Q: How can a nanobody grip a surface that mixes greasy side chains, acidic groups and strand backbone? That is the problem posed by the bacterial sporulation protein YabP.

The target sequence: MEEKVRVKRPHRLNMEDRKRIDFTGITDVVSFDPVKVVLESDYGHITIKGEGLHVNRLSVEKGELDLDGRVDSVCYSEAGMKNKQDSFMSRLLR

The starting nanobody: QVQLVESGGGLVQPGRSLRLSCAASGYISSNGFRAWYRQAPGKQRELVASIIGGQPIDYADSVKGRFTISRDNGKNTVYLQMNSLKPEDTAVYYCNVALGSYWGQGTQVTVSS

Backbone model:
């Protein structure tokens, strides 16, 4: 039997000149269009609004996403997960 | 509950084409991330192609020029057009959402004489 204590992915945001925004700890790219991007993280939904937003780089393994384009806002919300992730079975302390 | 259903696999001769489909239910994605992976016997599962929005993001080097990922806006469905199939493409093909978090059951593709 395998159970894990659930550990949130470390999440960081770096924005440069409102022309590039880079994230770590991303668990999904929920929706994408050039003026609005919605991401999922262990710290909630992240809504990025802007213009000309496009993907510069994606690392699925690391949960990293780099976007280029003008950034107008970044908003976190507790949107709740519409689709439950499968529960991680917690690894029992031994 | 998220459910991904792959279809379109089968047994084909080398040089032929197949089109795989991945329909999702219980997961709403407006042009979000979707990917195809494959796993051949005795090998690790590998990324074949990925798409965000209307643009493909990555293709495995071994399939570039032969495979095309695409999506139908409004149907929550992503496709993999596989042309010029080779025996090396034989694998179970899996649809993936949420950056590796949710997988379908897979569809078998066998390329053999």

A: Burying nonpolar surface is favorable, but polar groups buried with it need partners. Everything here, structures and outcomes alike, comes from prediction and may not reflect real binding. Numbering is sequential along each chain, without an antibody scheme.

Initially, the binder's CDR1 pairs backbones with target V29, V30 and F32. Binder F33, I52 and L99 cover nonpolar residues including target V29, V55, L58 and V60. Changes always refer to the binder, and each variant is compared with the parent sequence, the best design so far.

Q: Verdict on I28F with L99S?

A: Predicted to be detrimental. In CDR3, L99 rests against target I26, T27, D28, L58 and V60, whereas serine keeps only D28, adding a backbone hydrogen bond. Position 28 in CDR1 grazes target V30 either way. The pose shifts, and binder S29 loses its hydrogen bond. Lost nonpolar coverage is the likely cost.

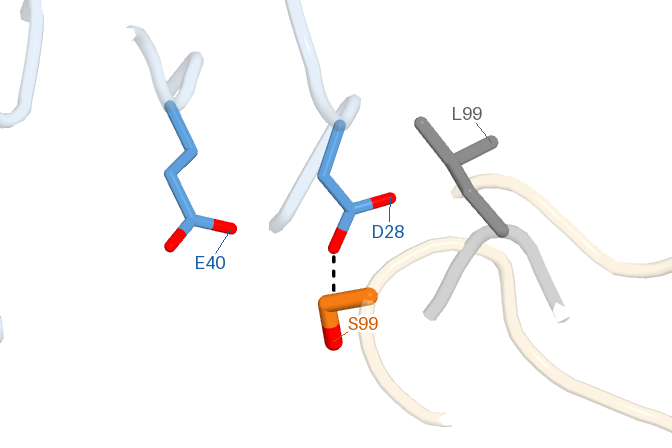
L99S near target D28 and E40, the old binder overlaid on the new pose, with old side chains gray, new ones orange and target residues blue. Throughout, dashed lines are the polar contacts of just the one model drawn; the text counts only contacts that most of the models share.

Q: How does S30T with G32M compare with the parent sequence?

A: It is predicted to fall far short, with no reliable placement. In the parent's CDR1, S30 pairs backbones with target V30 and F32, and G32 lies lightly along that strand. Added bulk may obstruct the pairing.

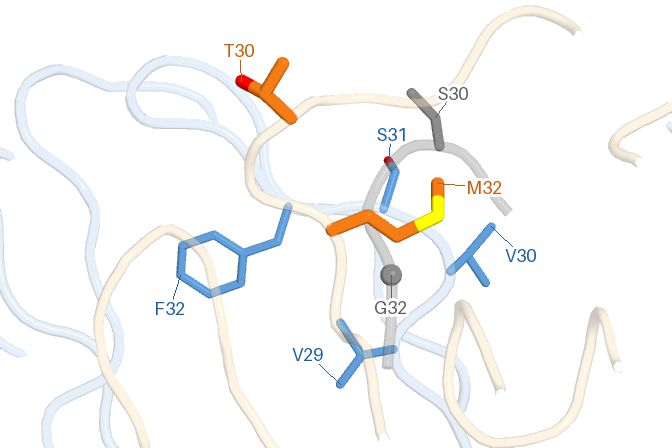
G32M and S30T beside target V29, V30, S31 and F32.

Q: Describe the effect of I28W, N31F and L99V.

A: Predicted affinity falls sharply, and the pose becomes uncertain. I28 and N31 only brush the target strand, while valine shortens the well-packed L99. Crowding in CDR1 or reduced reach in CDR3 could be responsible.

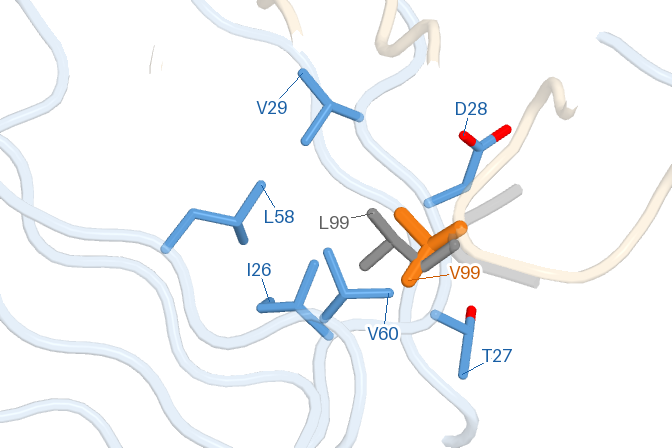
L99V with target I26, T27, D28, V29, L58 and V60.

Q: Is binding diminished by G32Q with I52R?

A: Yes, greatly, in the prediction, which finds no convincing complex. I52 in CDR2 sits against target V29, F32 and V55, a greasy place for arginine's charge. Glutamine also adds bulk beside the target strand.

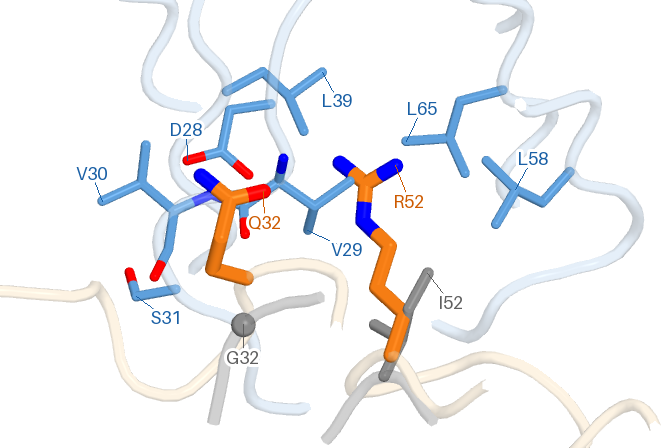
I52R and G32Q overlaid on the earlier pose, near target V29, V30, S31 and L58.

Q: Verdict on A98G with G100Y?

A: Predicted to be beneficial, so this becomes the parent sequence. Glycine keeps alanine's backbone hydrogen bond to target D28 but gives up its packing. Y100, like the glycine it replaces, only skims target V60. These CDR3 contacts do not explain the gain.

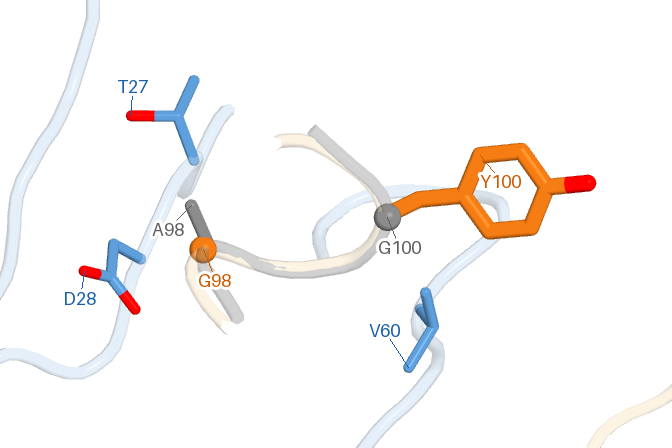
A98G and G100Y near target T27, D28 and V60.

Q: How does I52M with G98K compare?

A: It is expected to bind far less well. Methionine retains isoleucine's three partners. Lysine trades the backbone bond to target D28 for packing there and a salt bridge to target E40. However, binder Q55 and I57 both lose their hold on target V55, which may outweigh the new charge pair.

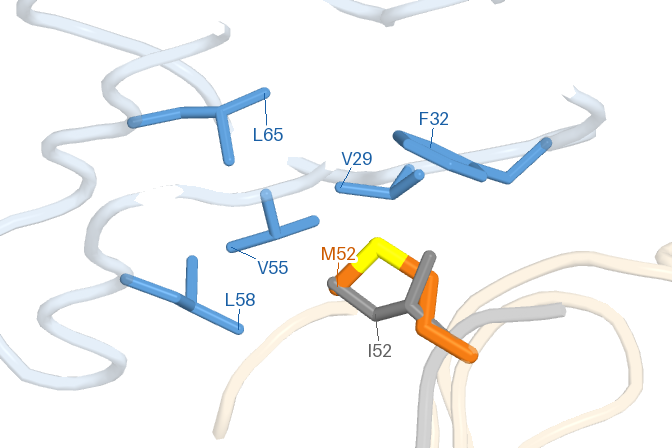
I52M among target V29, F32, V55, L58 and L65.

Q: What happens with S29T and N31F?

A: Predicted affinity drops steeply. In the parent, S29 hydrogen-bonds to the backbone of target V30 and touches target S31, while N31 packs and pairs backbones with target F32. Threonine merely leans on V30, and phenylalanine hardly reaches the strand. The missing hydrogen bonds probably matter.

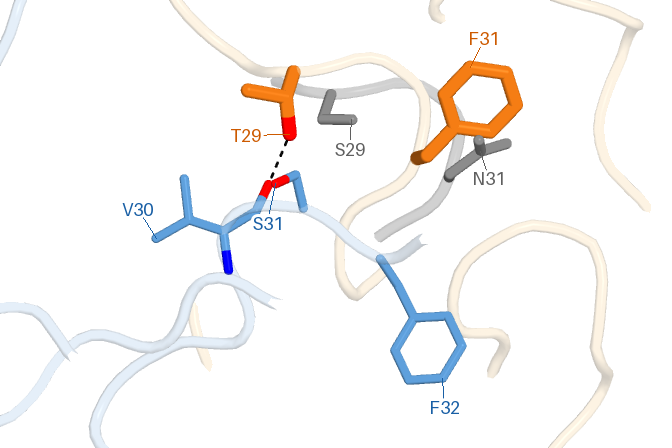
S29T and N31F beside target V30, S31 and F32.

Q: Does F33I with I52N weaken binding?

A: Yes, severely, as modelled, leaving no dependable pose. F33 in CDR1 pairs backbones with target V29 and covers V29, L58 and V60. Shrinking it while making I52 polar plausibly undermines the nonpolar center of the interface.

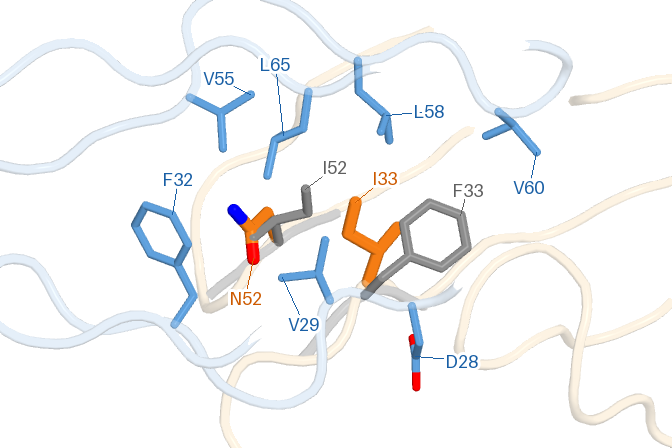
F33I and I52N overlaid on the earlier pose, near target V29, F32, V55, L58 and V60.

Q: Verdict on G32S with L99F?

A: Detrimental, by prediction. F99 adds target V29 to leucine's contacts, and S32 makes new hydrogen bonds to the backbone of target V30 and F32. Yet binder S29 and G98 lose their hydrogen bonds, and F33 loses its packing against target V29. The new contacts seem to displace existing ones.

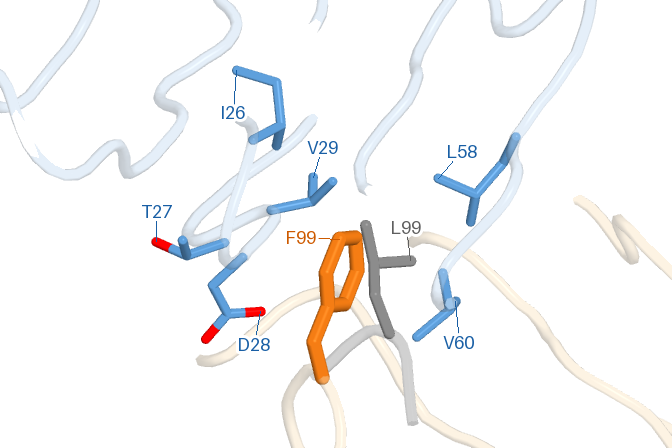
L99F with target I26, T27, D28, V29, L58 and V60.

Q: How does the combination of D58E, L99F and S101K compare?

A: It is predicted to outperform the parent sequence and replaces it. F99 extends leucine's contacts to target V29 and G63 and pairs backbones with target T27. Where S101 only grazed T27, lysine packs against it, hydrogen-bonds to it and forms a salt bridge with target E40. Binder Y100 settles onto target V60, although G98 loses its hydrogen bond. Position 58 in CDR2 stays peripheral.

The CDR3 changes probably supply the gain. Since L99F appears in both variants, G32S becomes the likelier culprit in the previous one.

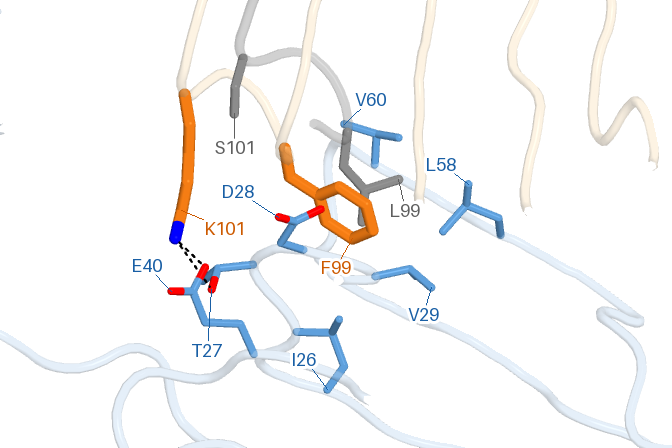
L99F and S101K near target T27, V29, E40, L58 and V60.

Q: Describe the effect of Y27P, G53P and F99L.

A: Predicted affinity falls sharply, with no trustworthy placement. Y27 has no persistent contact here and G53 only brushes target F32, but prolines could distort CDR1 and CDR2. Leucine also removes the broadly packed ring at 99.

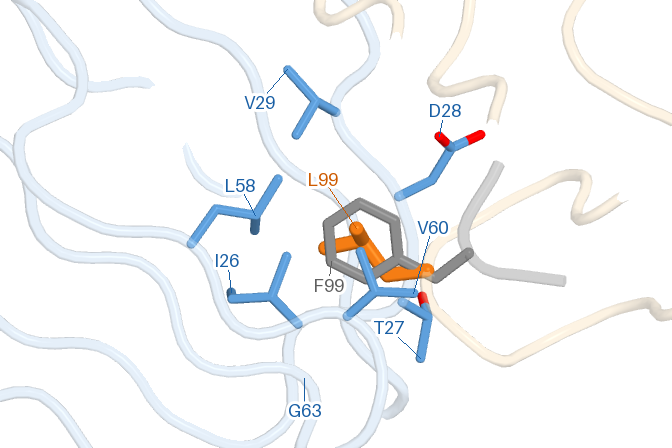
F99L with target I26, T27, D28, V29, L58, V60 and G63.

Q: Is binding diminished by G32I with F99K?

A: Yes, a large loss is predicted, and the pose is unresolved. Isoleucine puts a branched side chain beside target V29 to S31, while lysine brings charge to the largely nonpolar patch that F99 covers. Either could be disruptive.

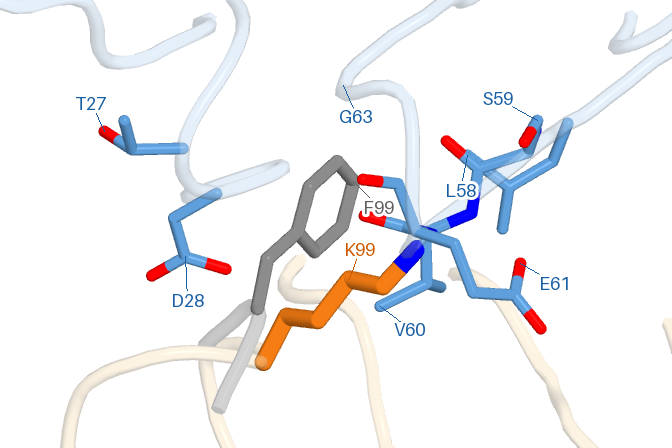
F99K overlaid on the earlier pose, near target T27, D28, L58, V60 and E61.

Q: Verdict on Y27K, N31T and G32E?

A: Strongly detrimental in the prediction, with no settled complex. These CDR1 positions make little direct contact in the parent. Still, every variant replacing G32 has fared worse, suggesting a need for glycine's size or flexibility, though none changes it alone.

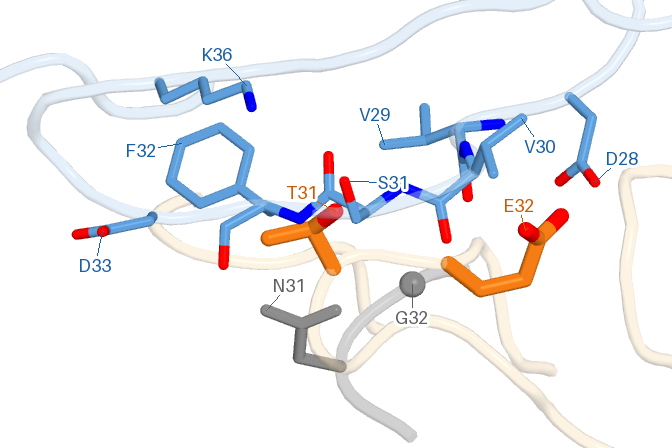
N31T and G32E overlaid on the earlier pose, near target D28, V30, S31, F32 and D33.

Q: How does I28V with P56V compare?

A: It is expected to bind better and becomes the parent sequence. Neither position holds a steady contact, before or after. Nearby, binder N31 gains packing and backbone pairing with target F32, and binder Q55 packs against target V55. The benefit may come indirectly, through the shapes of CDR1 and CDR2.

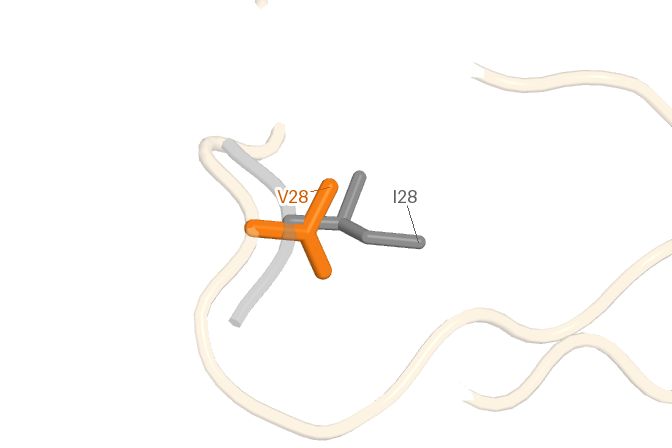
I28V, with no target residue close enough to be drawn.

Q: What happens with G98F and F99L?

A: Predicted affinity drops steeply. F98 gains packing against target D28, but L99 keeps only target T27, D28 and V60 and loses the backbone pairing. Binder F33 stops packing on target V29, and Y100 leaves target V60 and E61. A ring at 98 apparently cannot substitute for one at 99.

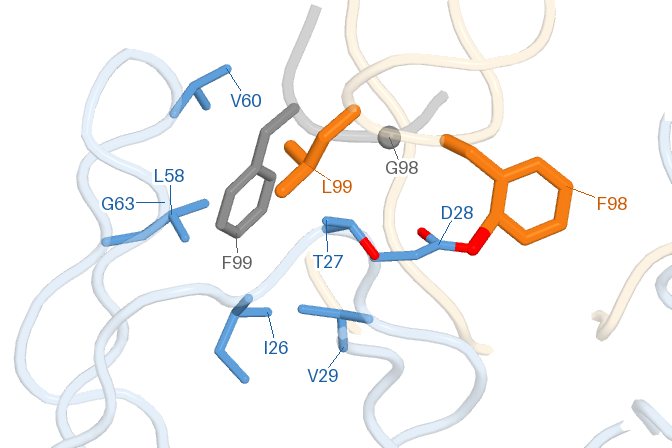
F99L and G98F near target I26, T27, D28, V29, L58 and V60.

Q: Does Y27T with Y100W weaken binding?

A: No, predicted binding is about the same, and the parent sequence stays. Threonine loses Y27's contact with target K82. Y100 packs against target V60 and E61 and hydrogen-bonds to E61, whereas tryptophan only skims V60. Binder N31 also loses some packing. These contacts appear dispensable.

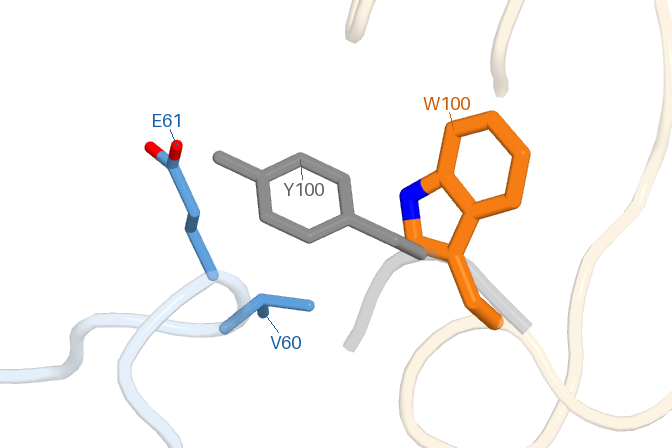
Y100W beside target V60 and E61.

Q: Verdict on F99Y with Y100R?

A: Predicted to be detrimental. Y99 keeps all of phenylalanine's contacts and adds a hydrogen bond to the backbone of target E64. Arginine retains target V60 but loses E61, despite its complementary charge. Tryptophan also lost E61 without an overall penalty, so the contacts leave the cause unclear.

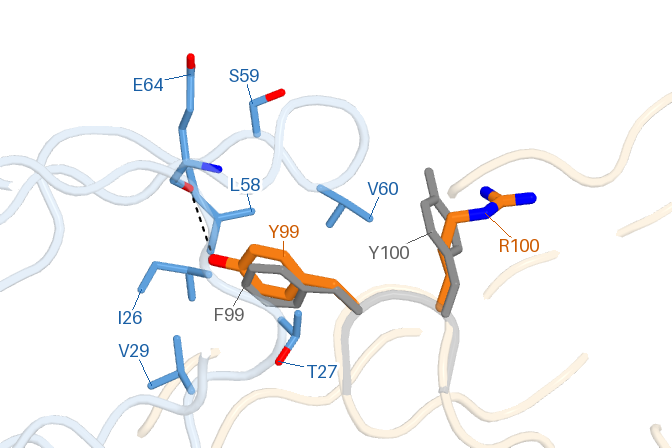
F99Y and Y100R near target I26, T27, V29, L58, V60 and E64.

Q: How does F33M with V97A compare?

A: It is predicted to fall short. Methionine keeps the backbone pairing with target V29 but packs only against L58, giving up V29 and V60. Position 97 in CDR3 loses a slight touch on target D28. Binder F99 also loses target G63 and its pairing with T27, suggesting that F33 or V97 helps seat it.

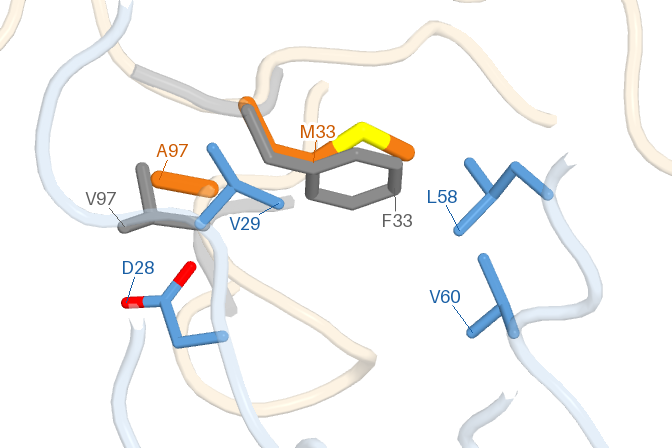
F33M and V97A near target D28, V29, L58 and V60.

Q: Which design is best overall?

A: The one carrying I28V, P56V, D58E, A98G, L99F, G100Y and S101K. It is predicted to bind far better than the start, with a confidently modelled interface.

Its sequence: QVQLVESGGGLVQPGRSLRLSCAASGYVSSNGFRAWYRQAPGKQRELVASIIGGQVIEYADSVKGRFTISRDNGKNTVYLQMNSLKPEDTAVYYCNVGFYKYWGQGTQVTVSS

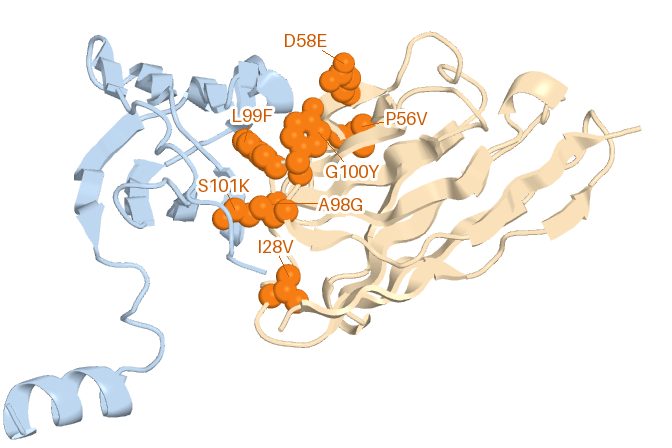
The whole final complex, target pale blue and binder pale orange, with side chains that differ from the start as orange spheres.

Q: What does this target want from a binder?

A: The predictions favor a nonpolar center framed by backbone pairing. Binder F33 and F99 lay aromatic rings over target V29, L58 and V60, while I52 and I57 supply aliphatic packing around target V55. Binder N31, F33 and F99 pair backbones with target F32, V29 and T27, respectively. At the rim, lysine at 101 suits target E40, and position 100 appears to accept tyrosine or tryptophan.

They also favor keeping glycine at 32 and 98. Variants fare worse with smaller side chains at 33 or 99, polar or charged ones at 52 or 99, or phenylalanine at 31, and an added hydrogen bond or salt bridge does not guarantee a gain. Because the changes come in groups, these preferences for individual positions remain inferences.